The target is the EKC/KEOPS complex subunit CGI121, from Apocrita.

Target sequence: MLENTSDESFTLQLDEVTEKYLTIYLYKDVQNIEEIHKKLISKELPCCIVKANLVLDPFQLVIAANKAALNEKYKQMVTRSLFTEVIYCLSTSKNISQSLTTFGISDDTTNILVILIHNAEGKEIQEKLVLDSISGERIPISKLSQFTDVNLIKSTYKIDKDESKVSSLLDSIVSRISDKVSK

Starting minibinder sequence: MIEKEKERLKKLLKKLDEFSPVFKNWLEYQIDELLENIDEDGDEESLKRVLSELLFVVRYFRDRRRKRRRR

Every structure here is a computed model, and every effect on binding comes from a calculation on the interface rather than from an experiment.

The first round put tryptophan in place of the binder's Phe61, in its third helix, and predicted affinity was about the same. Phenylalanine had rested against the target's Asp171 and Val174. The larger ring kept Asp171 but exchanged Val174 for Phe59 and Leu170, apparently an even trade of hydrophobic surface. The starting design remained the baseline.

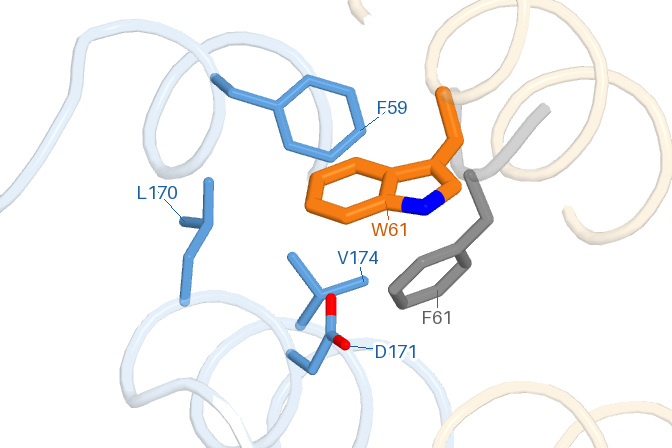
Tryptophan (orange) in place of the binder's Phe61 (gray), with the target's Phe59, Leu170, Asp171 and Val174 in blue. In every panel, a dashed line is a polar contact in that particular model; a bond that most other predictions lack is treated as absent in the text.

Alanine in place of Arg49, on the same binder helix, also made little difference in silico and was not kept. The arginine had stretched across the target's Leu70, Asn71, Tyr74 and Gln76, hydrogen bonding to Asn71 and Gln76, whereas alanine reached only Tyr74. The contacts do not explain why so much could be given up so cheaply.

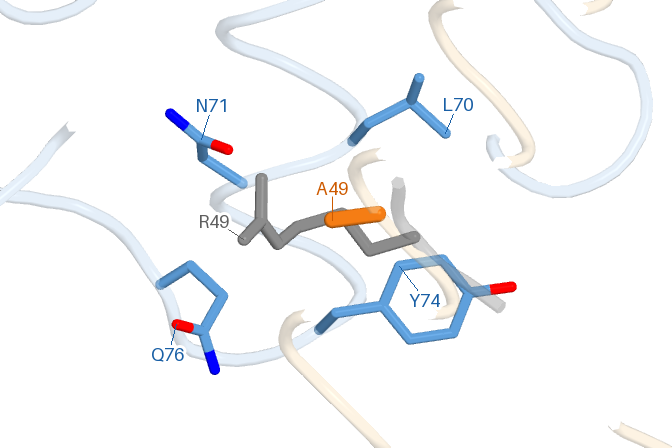
Alanine in place of binder Arg49, with target Leu70, Asn71, Tyr74 and Gln76.

With histidine in place of the binder's Ser52, one turn further along, predicted affinity was higher. Serine had touched only the target's Leu70. Histidine kept that contact, extended to Val17 and Asp15, and hydrogen bonded to the aspartate. A ring with both a flat face and polar nitrogens probably suits this mix of greasy and acidic neighbors. This design became the baseline.

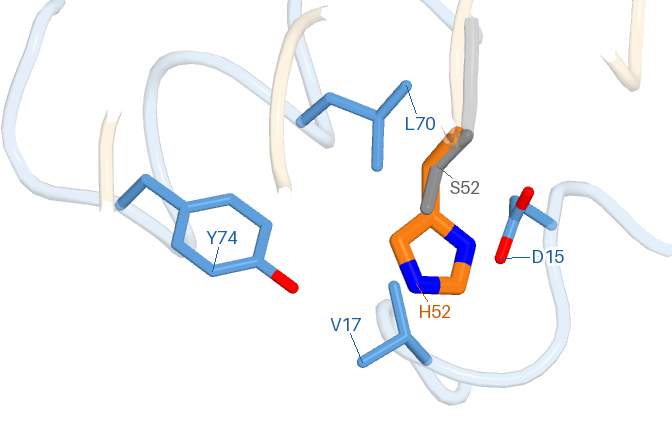
Histidine in place of binder Ser52, with target Asp15, Val17, Leu70 and Tyr74.

The next round combined valine in place of Phe23, serine in place of Trp26 and tryptophan in place of Phe61, and this binder outperformed the baseline in silico. On its second helix, Val23 met the target's Asp171, where phenylalanine had only grazed Ser175. Ser26 settled against target Ser175 and preserved the hydrogen bond to Asp179. Trp61 now hydrogen bonded to target Asp171, and the binder's Ser20 and Val22 gained hydrogen bonds to Asp171 and Ser167, respectively. Smaller side chains may have let the second helix sit closer, though no single replacement can be credited. All three were carried forward.

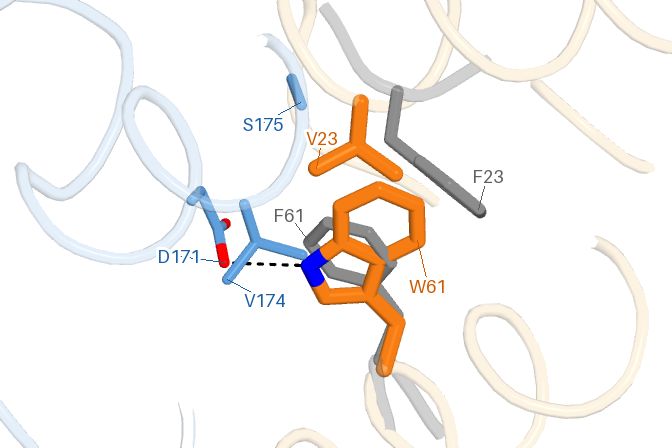
Tryptophan in place of binder Phe61 and valine in place of Phe23, with target Asp171, Val174 and Ser175.

Tyrosine in place of Ser20, phenylalanine in place of Lys48 and alanine in place of Val57 gave the binder a far lower predicted affinity, and were dropped. The complex could not be modelled reliably, so only the old contacts offer clues. Ser20, in a binder loop, had hydrogen bonded to the target's Asp171, while Lys48 had leaned on target Tyr74 and Val57 on Ile63 and Ser178. Crowding at the loop or lost hydrophobic cover could each have contributed.

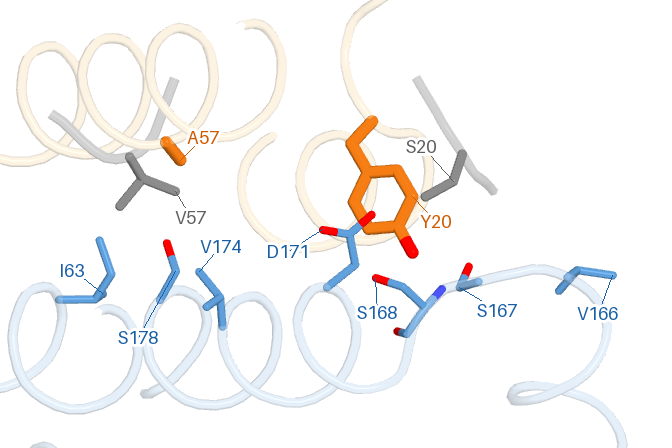
Tyrosine in place of binder Ser20 and alanine in place of Val57, overlaid on the earlier design's pose, with target Ile63, Val166, Ser167, Asp171, Val174 and Ser178.

Glutamate in place of Ser46, early in the binder's third helix, left predicted affinity essentially unchanged. Serine's hydrogen bond to the target's Gln76 gave way to a glancing contact, while binder Ser20 picked up a bond to target Ser167. The bond to Gln76 seemed dispensable, and the baseline stood.

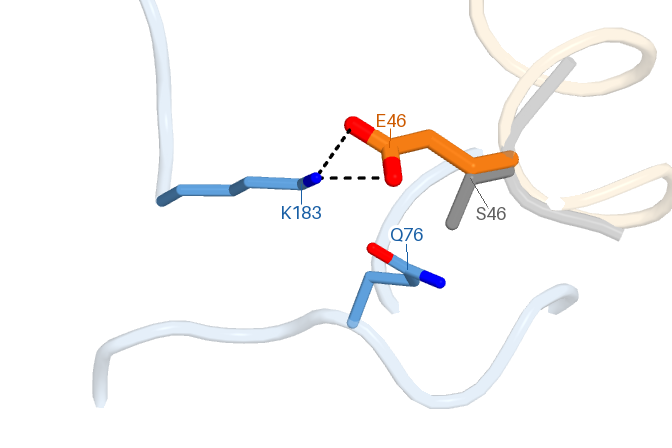
Glutamate in place of binder Ser46, with target Gln76 and Lys183.

A binder with phenylalanine in place of Glu53, aspartate in place of Tyr60, phenylalanine in place of Trp61 and leucine in place of Arg64 underperformed badly in silico and was set aside. No trustworthy binding arrangement emerged. Glu53 had formed a salt bridge with the target's Lys67, and Trp61 a hydrogen bond with Asp171, neither of which phenylalanine can make. Arg64 had lain against target Leu170. Tyr60 had covered target Phe59, Ile63 and Val174, and putting a charge against that oily patch is one plausible source of the loss.

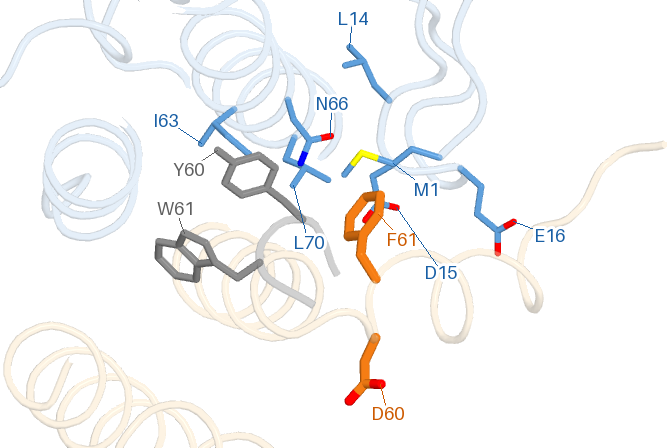
Aspartate in place of binder Tyr60 and phenylalanine in place of Trp61, overlaid on the earlier design's pose, with target residues including Leu14, Asp15, Ile63, Asn66 and Leu70.

Arginine in place of Tyr29, on the binder's second helix, led to higher predicted affinity. Tyrosine had only brushed the target's Asp179, but the long, positively charged arginine formed a salt bridge with it. That pairing likely explains the gain, even though the neighboring binder Gln30 went from hydrogen bonding with Asp179 to simply touching it. Arg29 joined the baseline.

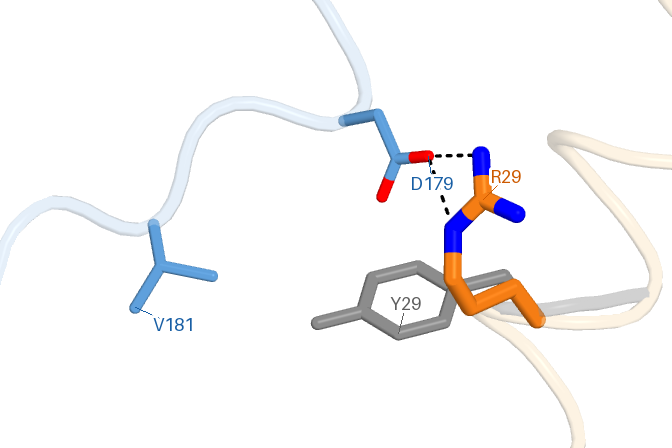
Arginine in place of binder Tyr29, with target Asp179 and Val181.

With lysine in place of the binder's Arg59, the design performed much like the baseline in silico and was not adopted. Arginine had scarcely reached the target's Met1, and lysine made no lasting contact. Swapping one positive side chain for another at the fringe had little to disturb.

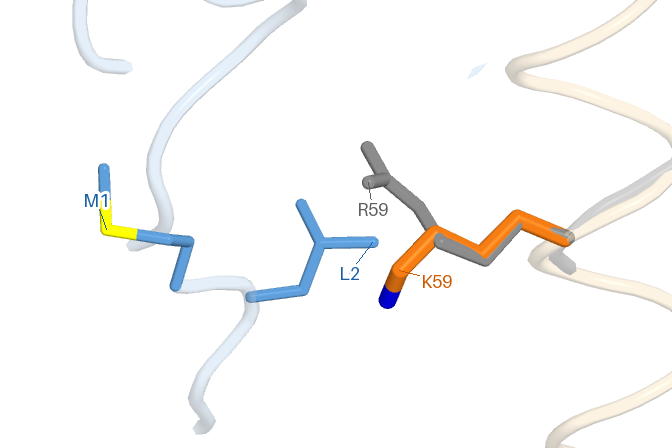
Lysine in place of binder Arg59, with target Met1 and Leu2.

Glutamine in place of Asp43, alanine in place of Ser46 and tyrosine in place of Arg49 came next, and the binder's predicted affinity was much lower. Its loop residue 43 lost a faint contact with the target's Gln76, and both 46 and 49 lost hydrogen bonds to that residue. Tyr49 otherwise kept the arginine's partners. Since the same bonds had vanished harmlessly with alanine at 49, their loss alone is a poor explanation, and the cause remained unclear. The baseline was retained.

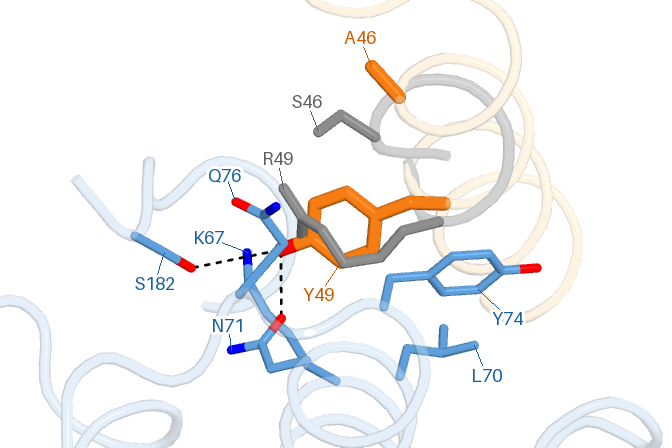
Tyrosine in place of binder Arg49 and alanine in place of Ser46, with target Lys67, Leu70, Asn71, Tyr74 and Gln76.

Threonine in place of the binder's Val57 barely moved predicted affinity and was not kept. The two side chains have nearly the same shape, and threonine still touched the target's Ile63, although it let go of Ser178. A hydroxyl was evidently tolerated here without adding anything.

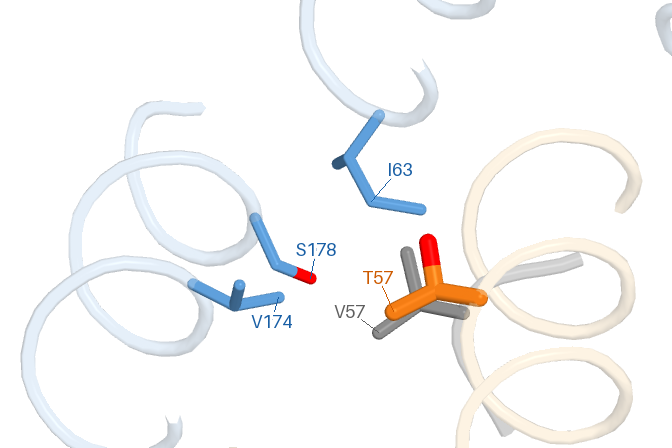
Threonine in place of binder Val57, with target Ile63, Val174 and Ser178.

Arginine in place of Val23, tyrosine in place of Glu45 and asparagine in place of Trp61 produced a binder that underperformed by a wide margin in silico. Arg23 added contact with the target's Val174 and a hydrogen bond to Ser175, and Tyr45 met target Tyr74 as glutamate had. Asn61, however, lost tryptophan's hold on target Asp171, Val174 and Ser175 and hardly reached Phe59. A small polar residue may have left this partly hydrophobic surface poorly covered, though the round did not isolate that effect. None of the three was kept.

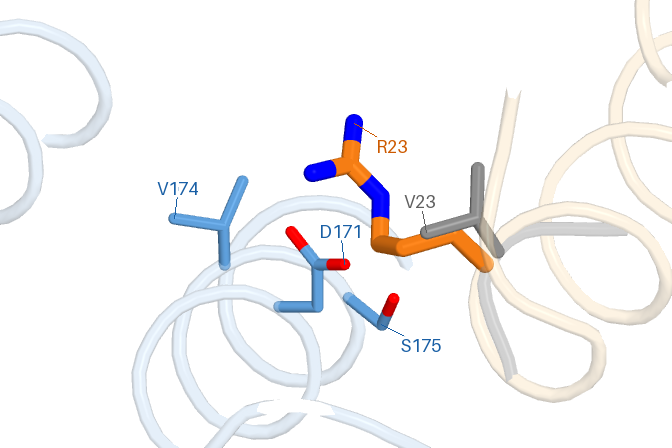
Arginine in place of binder Val23, with target Asp171, Val174 and Ser175.

The following round put asparagine in place of Arg29, phenylalanine in place of Val57, methionine in place of Tyr60 and methionine in place of Trp61, and the binder's predicted affinity was higher. Asn29 gave up the salt bridge to the target's Asp179, and Met61 the hydrogen bond to Asp171. In exchange, Phe57 reached target Val174 as well as Ile63 and Ser178, Met60 stayed against Phe59, and Met61 touched both Phe59 and Val174. A ring beside two flexible, nonpolar chains may have fitted this hydrophobic patch well enough to outweigh the polar losses. The four entered the baseline together.

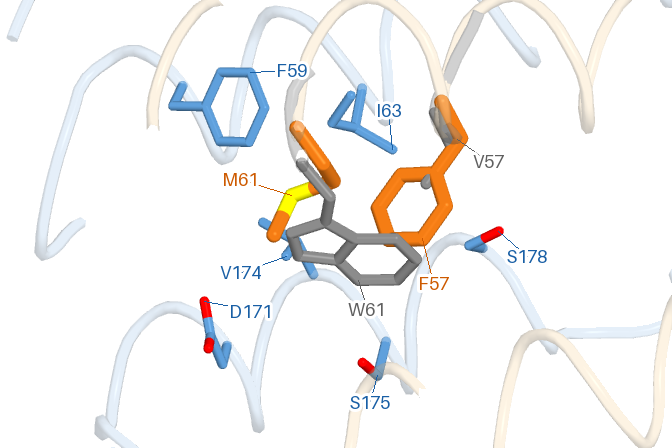
Phenylalanine in place of binder Val57 and methionine in place of Trp61, with target Phe59, Ile63, Asp171, Val174, Ser175 and Ser178.

With lysine in place of Val50, threonine in place of Phe57 and phenylalanine in place of Arg65, the binder underperformed in silico, so the baseline held. Position 50 stayed clear of the target, and Phe65 only skimmed target Asp171. Thr57 lost target Val174 and barely reached Ile63 and Ser178, while binder Phe56 also slipped off Ile63. Threonine had been an adequate substitute for valine, but was probably too small to stand in for a ring.

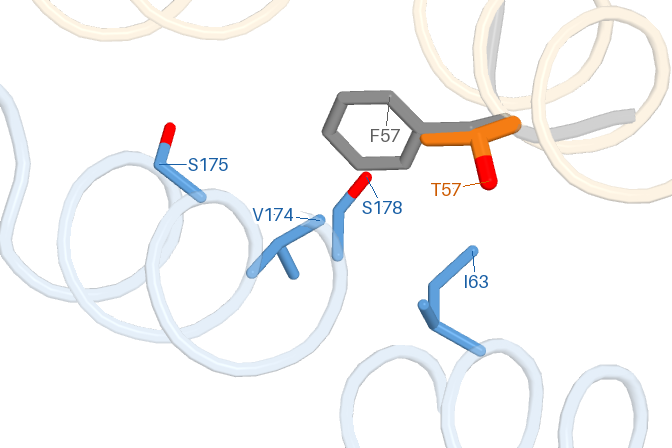
Threonine in place of binder Phe57, with target Ile63, Val174, Ser175 and Ser178.

Glutamate in place of the binder's Ser46, tried on this newer baseline, again left predicted affinity about level and was passed over. As before, the hydrogen bond to the target's Gln76 faded to a light touch. Binder His52 gained contact with target Tyr74, to no evident benefit.

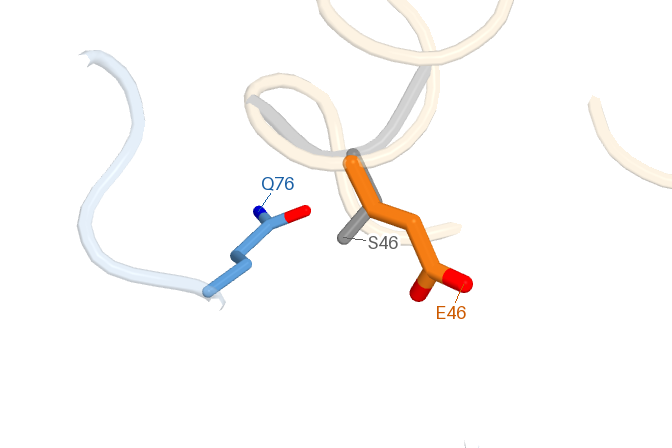
Glutamate in place of binder Ser46, with target Gln76.

Glycine in place of Glu3, isoleucine in place of Leu35 and glutamate in place of Arg62 together matched the baseline in silico, without displacing it. These positions, one on each binder helix, made no sustained contact with the target before or after, which probably explains why even a charge reversal went unnoticed.

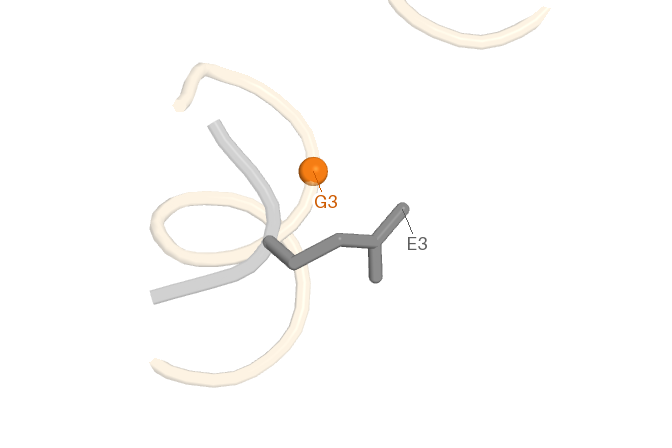
Glycine in place of binder Glu3, with no target residue near enough to draw.

Arginine in place of Ser26, tyrosine in place of Glu53, leucine in place of Phe57 and phenylalanine in place of Arg64 left the binder with sharply lower predicted affinity. Arg26 formed a salt bridge with the target's Asp179 but came close to the similarly charged Arg176. Tyr53 hydrogen bonded to target Ser178, while Leu57 exchanged that residue for Phe59. Phe64 met target Leu2 and Phe10 but lost arginine's salt bridge to target Asp57. Binder Val22 also lost its hold on target Ser167, Asp171 and Ser172. Repulsion and a displaced second helix may have outweighed the new contacts, and the replacements were discarded.

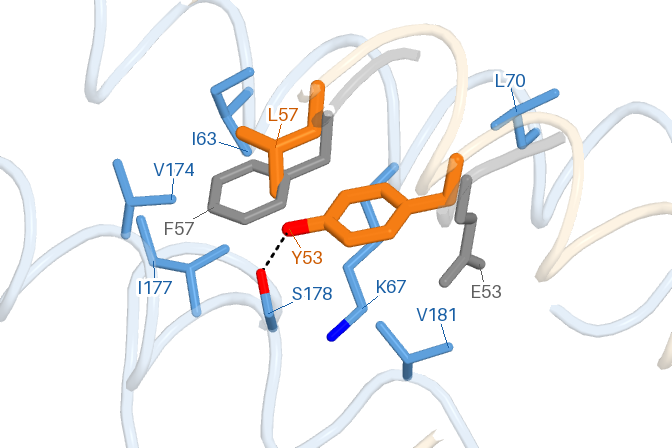
Tyrosine in place of binder Glu53 and leucine in place of Phe57, with target residues including Ile63, Lys67, Val174, Ser178 and Val181.

The best design overall came from the thirteenth round and far outperformed the start in silico, with a confidently modelled interface. It differed from the start in carrying Val23, Ser26, Asn29, His52, Phe57, Met60 and Met61.

Final sequence: MIEKEKERLKKLLKKLDEFSPVVKNSLENQIDELLENIDEDGDEESLKRVLHELLFFVRMMRDRRRKRRRR

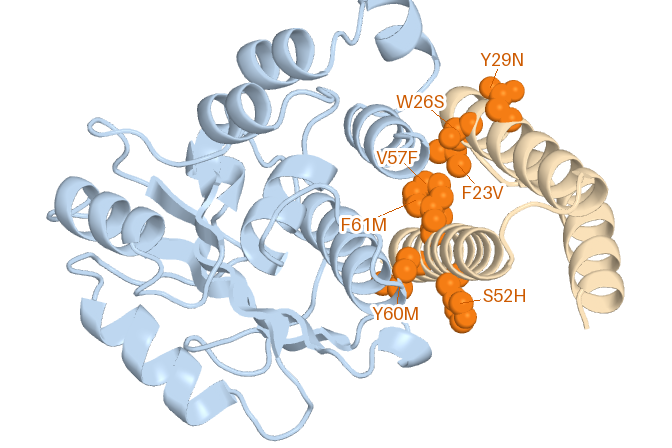
The final complex, with the target in pale blue, the binder in pale orange and the side chains that differ from the start as orange spheres.

For this target, the predictions favor a nonpolar stripe along the binder's third helix. Phe56, which was never replaced, sat against the target's Leu14, Val62 and Ile63. Beside it, a ring at binder position 57 and methionines at 60 and 61 covered target Phe59, Ile63 and Val174. Designs with small residues at 57 in place of the ring, or with short polar ones at 60 or 61, fared worse, though always with other replacements present.

Around that stripe, the models favor side chains that can pair with the target's aspartates. Histidine at binder position 52, facing Asp15, has direct support from a single replacement. So does arginine at 29, facing Asp179, although the best design did without it. Binder Arg64 paired with target Asp57, and compact residues at binder positions 20, 22, 23 and 26 suited the target's surface from Ser167 to Asp179. The predictions counsel against bulky replacements along that stretch, especially a positive charge near target Arg176, and suggest that hydrogen bonds to target Gln76 add little.